The target is the nucleotide exchange factor GrpE from Streptomyces.

Target sequence: MLTALLPVLDAVDRACEHEPITPGLKDITSTLETQLATLGMREVGEEGEKFDPTRHEAVTHHLDTTARHLTCTKVLRSGYRLGDRLLRPAYVEVTGPPPADGQPGPERTTGGRQPG

Starting binder: NNNSSFSYTEVAIIKAILLSLLALAERMVERVREEGAPESEREFARAFLRIVLDFFRSIYEKYGPESSDLGRFLAEMIERMEELVEEIEELMN

Co-folded model of the target and the binder:
């Protein structure tokens, strides 16, 4: 039942991505979002947010060897939660350091032994 | 506050949002009619319907009272939402 709300919210997001939004259309969509927030609905996935695999699903990884962690640099589809319950994760593109050996961090060595 | 400020495309987008919300409200009432819906889902449905009705009314008040196409569409949507709210209140008493 609750997941049936998500296509409506996707349609709202699509409306907001269209050409320059007039003040009237923006007012309408903002009012809807505010009222849904009173029910505990919260959008998940914001550009610039630190990547969190419990709430985000990364579909593309852009390398930035100067970054120390993954950041959500584009939200392809918003996620949603109701209170503490995740209804669906956000689909995001992330930017950050390369994955180390398919593992979470770059830390690989102990005691100076180096794989090639 | 008149419809002359909305483009053709904007009116279509607004109508699509309203119709999607109405369709969802109708599905929620159908779920409440059926036995087996958890109480939390029934309470959410009632709250959702009231929020959608309030949202439709706020748009109507601000943008829709003239003889515009959007105003007539909103009046129909509000009437239908009022019926759904009345029904869900009856089902949950």
């Amino acid at each position: 039942m609750l997941t049936a709300l998500l296509p409506v919210l996707d349609a709202v997001d699509r409306a907001c991505e269209h050409e320059p939004i007039t003040p009237g259309l923006k007012d309408i969509t903002s009012t809807l979002e505010t009222q849904l927030a009173t029910l505990g609905m919260r959008e998940v996935g914001e550009e610039g947010e630190k990547f969190d695999p419990t709430r985000h699903e990364a579909v593309t990884h852009h390398l930035d060897t100067t970054a120390r962690h993954l950041t959500c640099t584009k939200v392809l589809r918003s996620g949603y939660r109701l209170g503490d319950r995740l209804l669906r994760p956000a689909y995001v593109e992330v930017t950050g350091p390369p994955p180390a050996d398919g593992q979470p961090g770059p830390e690989r060595t102990t005691g100076g032994r180096q794989p090639g | 506050n008149n419809n002359s400020s909305f483009s053709y495309t904007e009116v279509a987008i607004i109508k699509a949002i309203l119709l999607s919300l109405l369709a969802l409200a109708e599905r929620m009432v159908e779920r409440v009619r059926e036995e087996g819906a958890p109480e939390s889902e029934r309470e959410f449905a009632r709250a959702f319907l009231r929020i959608v009705l309030d949202f439709f009314r706020s748009i109507y008040e601000k943008y829709g009272p003239e003889s515009s196409d959007l105003g007539r569409f909103l009046a129909e949507m509000i009437e239908r939402m009022e019926e759904l709210v009345e029904e869900i209140e009856e089902l949950m008493n």

All structures and binding outcomes here come from computer prediction, not from laboratory measurement.

## Leucine at 55

Problem: In the binder's second helix, F55 packs against target I28, T31 and L32. What does F to L at position 55 do?

Solution: The mutant is predicted to bind worse than the starting design. L55 keeps T31 and L32 but loses I28, suggesting that leucine covers less of this largely nonpolar patch.

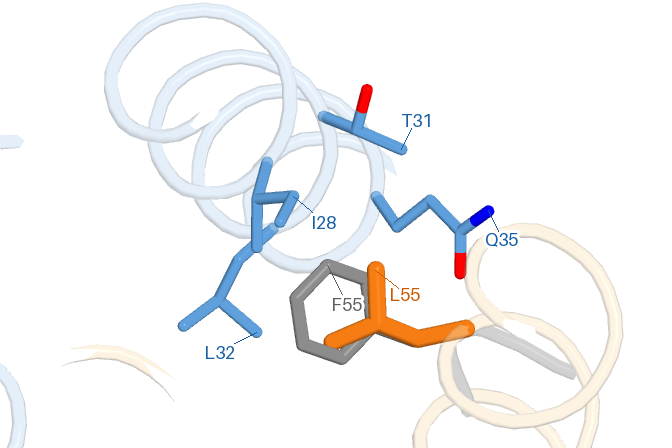
F to L at position 55 beside target I28, T31, L32 and Q35, with the old side chain gray, the new one orange and target residues blue. Dashes in these pictures mark polar contacts in a single prediction; the text follows the consensus of the predictions, so the two can differ.

## Phenylalanine at 63

Problem: Binder Y63, in the second helix, rests on target G24 and I28 and hydrogen-bonds to D27. How does Y to F at position 63 fare?

Solution: It is inferior by the score. The ring keeps its packing, but the bond to D27 goes with the hydroxyl, the likely cost. Elsewhere, binder F6 and E10 gain target L25, while binder L21 loses target L32.

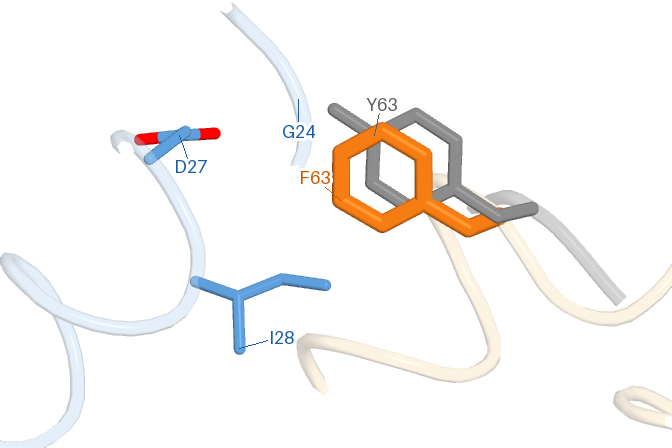
Y to F at position 63, with target G24, D27 and I28.

## Methionine at 55

Problem: What happens with F to M at position 55, replacing the binder's ring on target I28, T31 and L32?

Solution: Predicted binding is far worse, and the model cannot place the binder reliably. A flexible chain probably substitutes poorly for a broad, rigid ring.

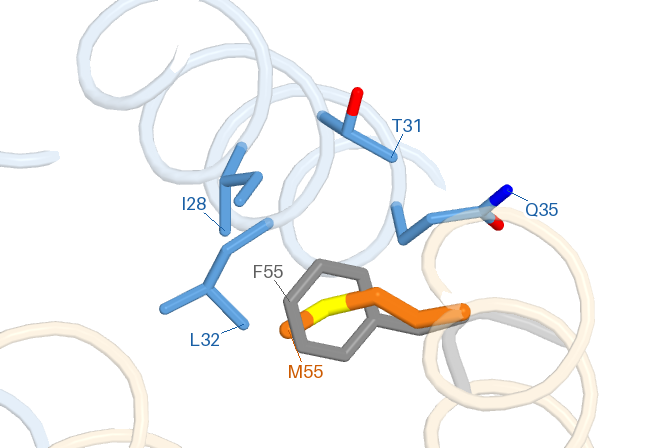
F to M at position 55, with target I28, T31, L32 and Q35.

## Tryptophan at 44

Problem: Binder F44, in the second helix, touches target L2, L39 and L82. What follows from W replacing it, F to W at position 44?

Solution: This mutant is predicted to bind worse. W44 touches the same leucines, so the contacts do not explain the loss, though its bulk may fit awkwardly.

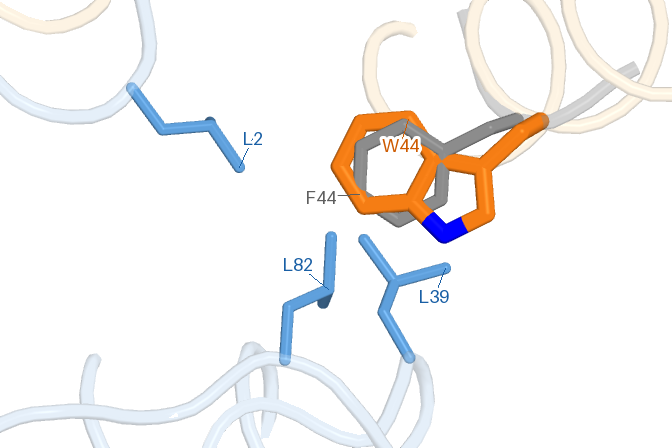
F to W at position 44, with the old binder laid onto the new pose, beside target L2, L39 and L82.

## Positions 13, 41, 55 and 63

Problem: This mutant combines I to V at position 13, E to L at 41, F to K at 55 and Y to L at 63. Originally, I13 packs on target A15, E41 grazes M1, F55 covers I28, T31 and L32, and Y63 meets G24, D27 and I28. What results?

Solution: The combination is far inferior by the score, with no dependable pose. A charge on the nonpolar patch and the missing Y63 hydroxyl are plausible causes, but neither is isolated.

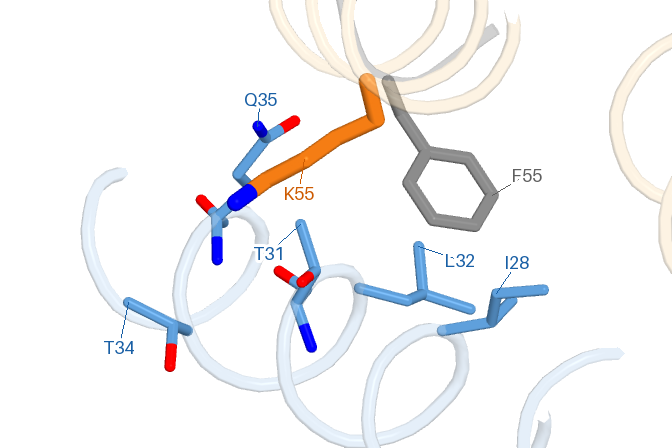
F to K at position 55, with the mutant laid onto the earlier pose, beside target I28, T31, L32, T34 and Q35.

## Positions 55, 59 and 62

Problem: Binder F55 and I59 both touch target I28, and K62 forms a salt bridge with D27. What about F to M at position 55, I to V at 59 and K to E at 62?

Solution: The mutant is predicted to bind far worse, and its placement is uncertain. E62 might repel D27, but M55 alone already causes a large loss.

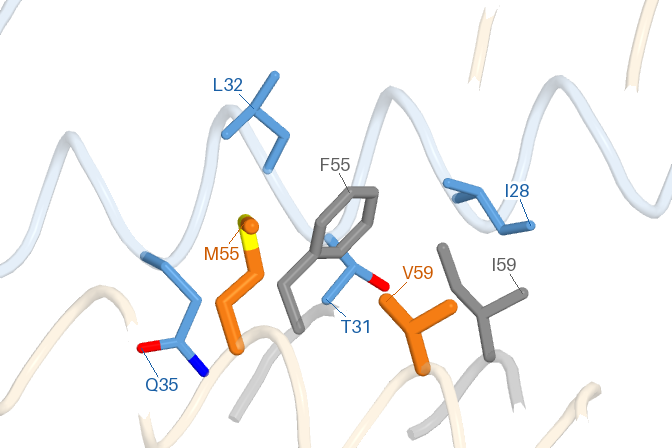
F to M at position 55 and I to V at 59, with target I28, T31, L32 and Q35.

## Histidine at 27

Problem: Binder R27, in the first helix, only brushes target A4. Does R to H at position 27 matter?

Solution: The score is about level, so the starting design remains the running best. H27 brushes target M1 instead, and both side chains appear peripheral.

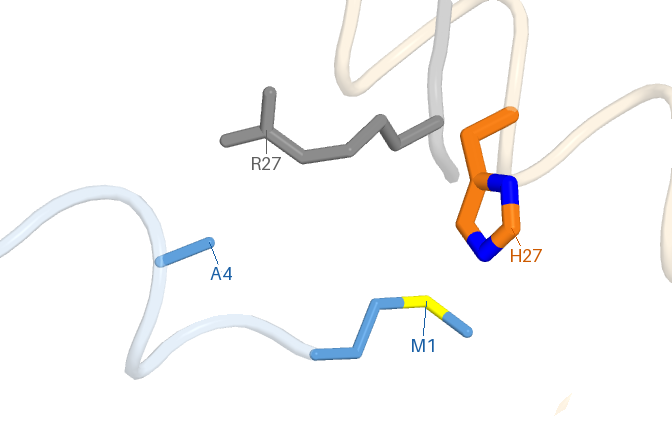
R to H at position 27, with target M1 and A4.

## Arginine at 62

Problem: Binder K62 pairs with target D27 from the second helix. What does K to R at position 62 do?

Solution: This mutant is predicted to bind better and becomes the running best. R62 keeps the salt bridge and adds a hydrogen bond to target T31, probably because its broad charged tip can serve both partners.

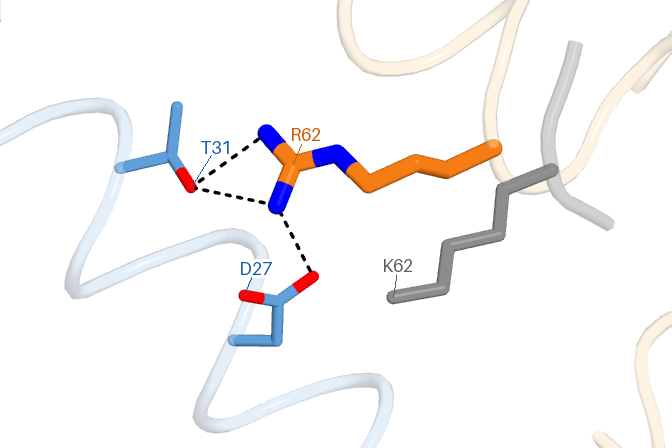
K to R at position 62, with target D27 and T31.

## Positions 27, 28 and 58

Problem: In the running best, R27 has no stable target contact, M28 skims target M1 and S58 skims T31. How do R to Q at position 27, M to F at 28 and S to I at 58 fare?

Solution: Together they are superior by the score, and all are carried forward. F28 packs on M1 and I58 on T31, while Q27 only grazes M1. Larger nonpolar surfaces may firm up loose contacts, though no substitution can be credited alone.

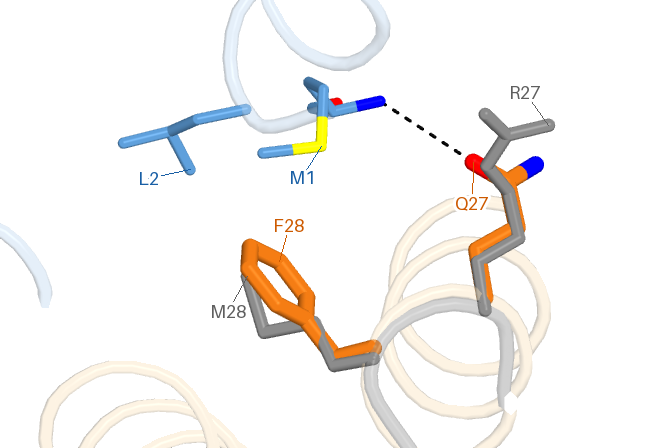
M to F at position 28 and R to Q at 27, with target M1 and L2.

## Positions 14, 21, 24 and 55

Problem: Binder I14 touches target I28, L21 touches L5 and L32, L24 touches M1 and L2, and F55 touches I28, T31 and L32. What comes of I to Y at position 14, L to M at 21, L to R at 24 and F to V at 55?

Solution: Predicted binding is far worse, and no credible pose emerges. Changing bulk and adding charge across the nonpolar face probably disrupts packing, but the individual effects are unknown.

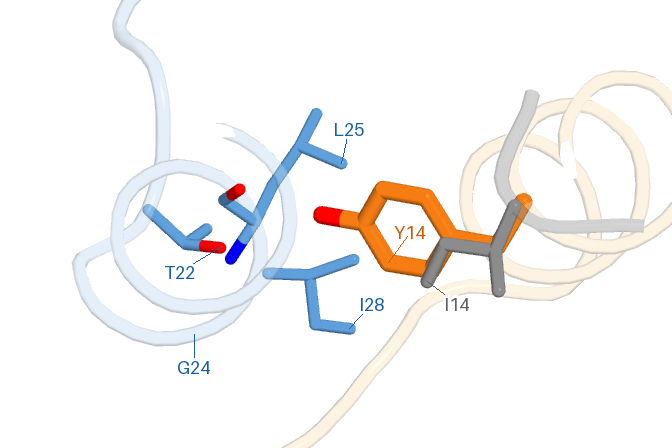
I to Y at position 14, with the mutant laid onto the earlier pose, beside target T22, G24, L25 and I28.

## Histidine at 62

Problem: Binder R62 engages target D27 and T31. What is the effect of R to H at position 62?

Solution: The mutant is inferior by the score. H62 holds no lasting contact, although binder I13 gains target V12. Histidine, shorter and mostly uncharged, seems unable to pair with D27 as lysine and arginine do.

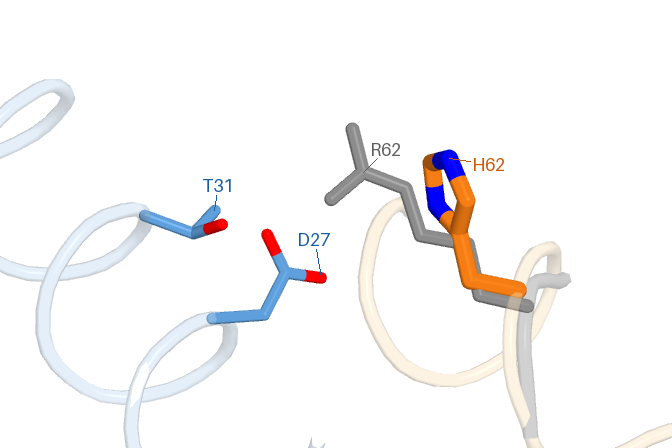
R to H at position 62, with target D27 and T31.

## Positions 17, 44, 51 and 69

Problem: Binder I17 contacts target V8 and V12, F44 contacts L2, L39 and L82, and I51 contacts Q35 and L39. D69, in the third helix, has no steady partner. What about I to L at position 17, F to L at 44, I to A at 51 and D to E at 69?

Solution: The mutant is predicted to bind better and is the new running best. L17 trades V8 for L32, L44 keeps only L2, A51 retains its partners and E69 still has none. Binder L24 gains target A4, and F48 gains L5. Smaller side chains may let the helices settle closer, but no substitution is tested alone.

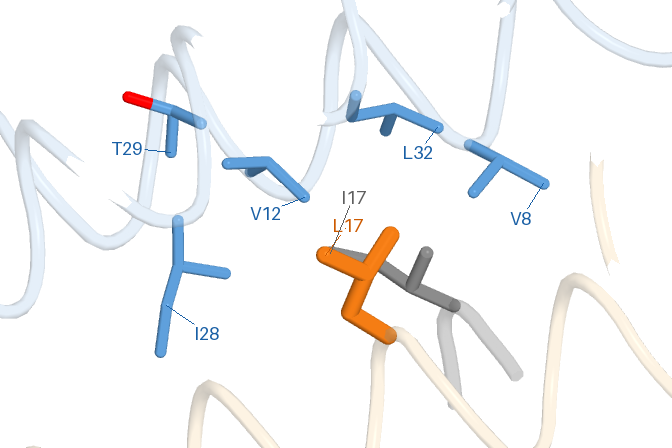
I to L at position 17, with target V8, V12, I28, T29 and L32.

## Serine at 9

Problem: Binder T9, in the first helix, lies against E19 in a target loop. What does T to S at position 9 change?

Solution: Predicted binding is about the same, and T9 stays. S9 hydrogen-bonds to E19, which perhaps just offsets the lost packing.

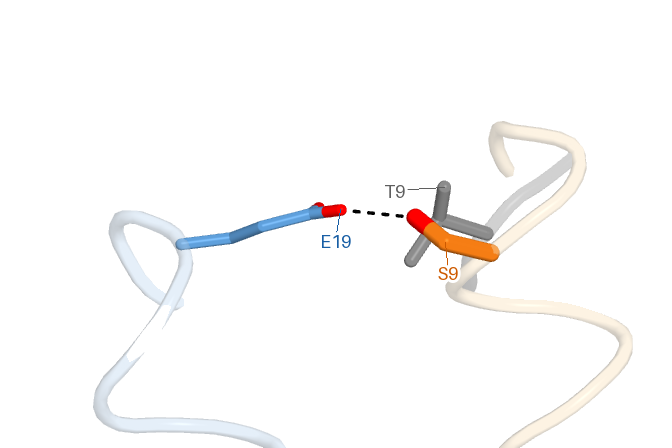
T to S at position 9, with target E19.

## Arginine at 8

Problem: Binder Y8, also in the first helix, makes no consistent target contact. How does Y to R at position 8 compare?

Solution: The score hardly moves, and Y8 is kept. R8 also lacks a partner, which likely explains the tie, although binder E41 gains target M1.

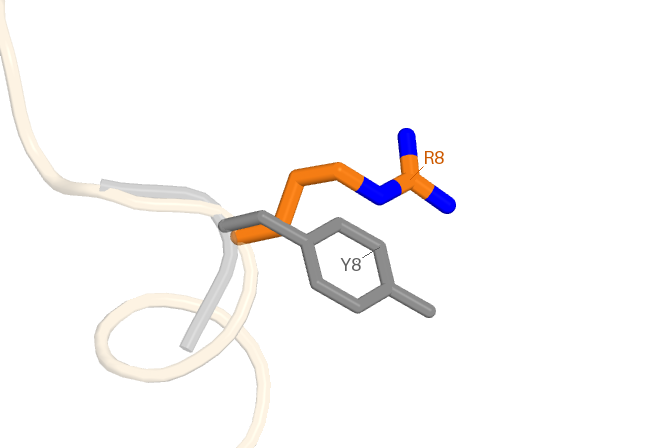
Y to R at position 8, with no target residue near enough to draw.

## Positions 10, 44, 48 and 55

Problem: Binder E10 hydrogen-bonds to target T22, L44 touches L2, F48 covers L2, L5, L36 and L39, and F55 covers I28, T31, L32 and Q35. What happens with E to F at position 10, L to P at 44, F to A at 48 and F to Q at 55?

Solution: This mutant is far inferior by the score and lacks a reliable pose. Losing the rings, losing the hydrogen bond and putting proline in a helix could each contribute.

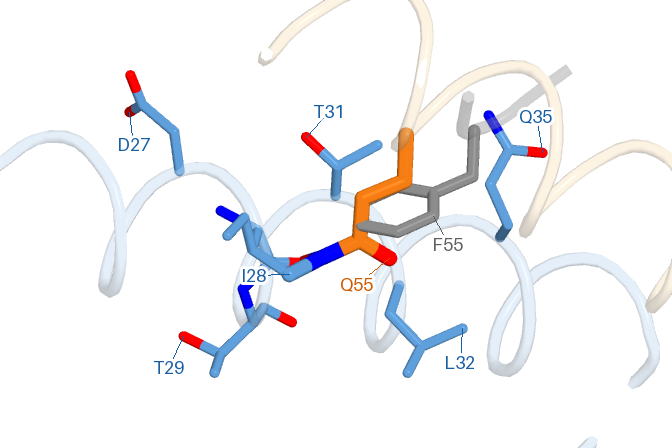
F to Q at position 55, with target D27, I28, T29, T31, L32 and Q35.

## Tyrosine at 21

Problem: Binder L21, in the first helix, packs against target L32. What does L to Y at position 21 bring?

Solution: The mutant is predicted to bind far worse. Y21 reaches target L5 and V8 as well as L32, and binder R31 and E41 gain target M1, but binder I14 loses target L25. Despite the added contacts, a bulky ring with a polar hydroxyl probably suits this nonpolar site poorly.

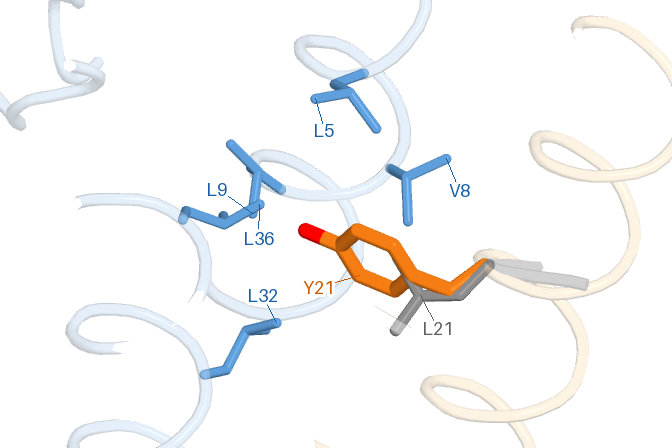
L to Y at position 21, with target L5, V8, L9, L32 and L36.

## What the predictions favor

The best design overall carries L17, Q27, F28, L44, A51, I58, R62 and E69. It is predicted to bind far better than the start, with a confidently modelled interface.

Final binder: NNNSSFSYTEVAIIKALLLSLLALAEQFVERVREEGAPESERELARAFLRAVLDFFRIIYERYGPESSELGRFLAEMIERMEELVEEIEELMN

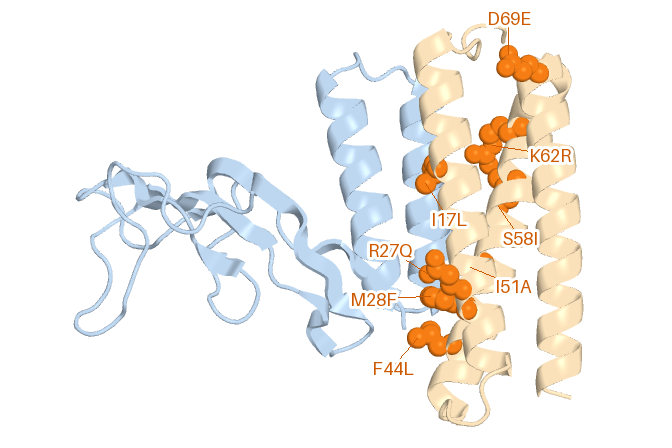
The final complex, with the target pale blue, the binder pale orange and side chains that differ from the start as orange spheres.

The predictions favor a nonpolar face spread across the binder's first two helices. Phenylalanine is preferred at 55, over target I28, T31, L32 and Q35, while binder F48 covers target L2, L5, L36 and L39. Aliphatic binder residues at 13, 14, 17, 21, 24 and 59 fill out the face. F28 with I58, and L17 with L44 and A51, are supported only within their combinations.

At the polar edge, the predictions favor binder R62 bridging target D27 and T31, and binder Y63 offering its hydroxyl to D27. Binder positions 8, 9 and 27 tolerate the alternatives tried. They disfavor replacing F55, removing the hydroxyl at 63, histidine at 62, tryptophan at 44 and tyrosine at 21.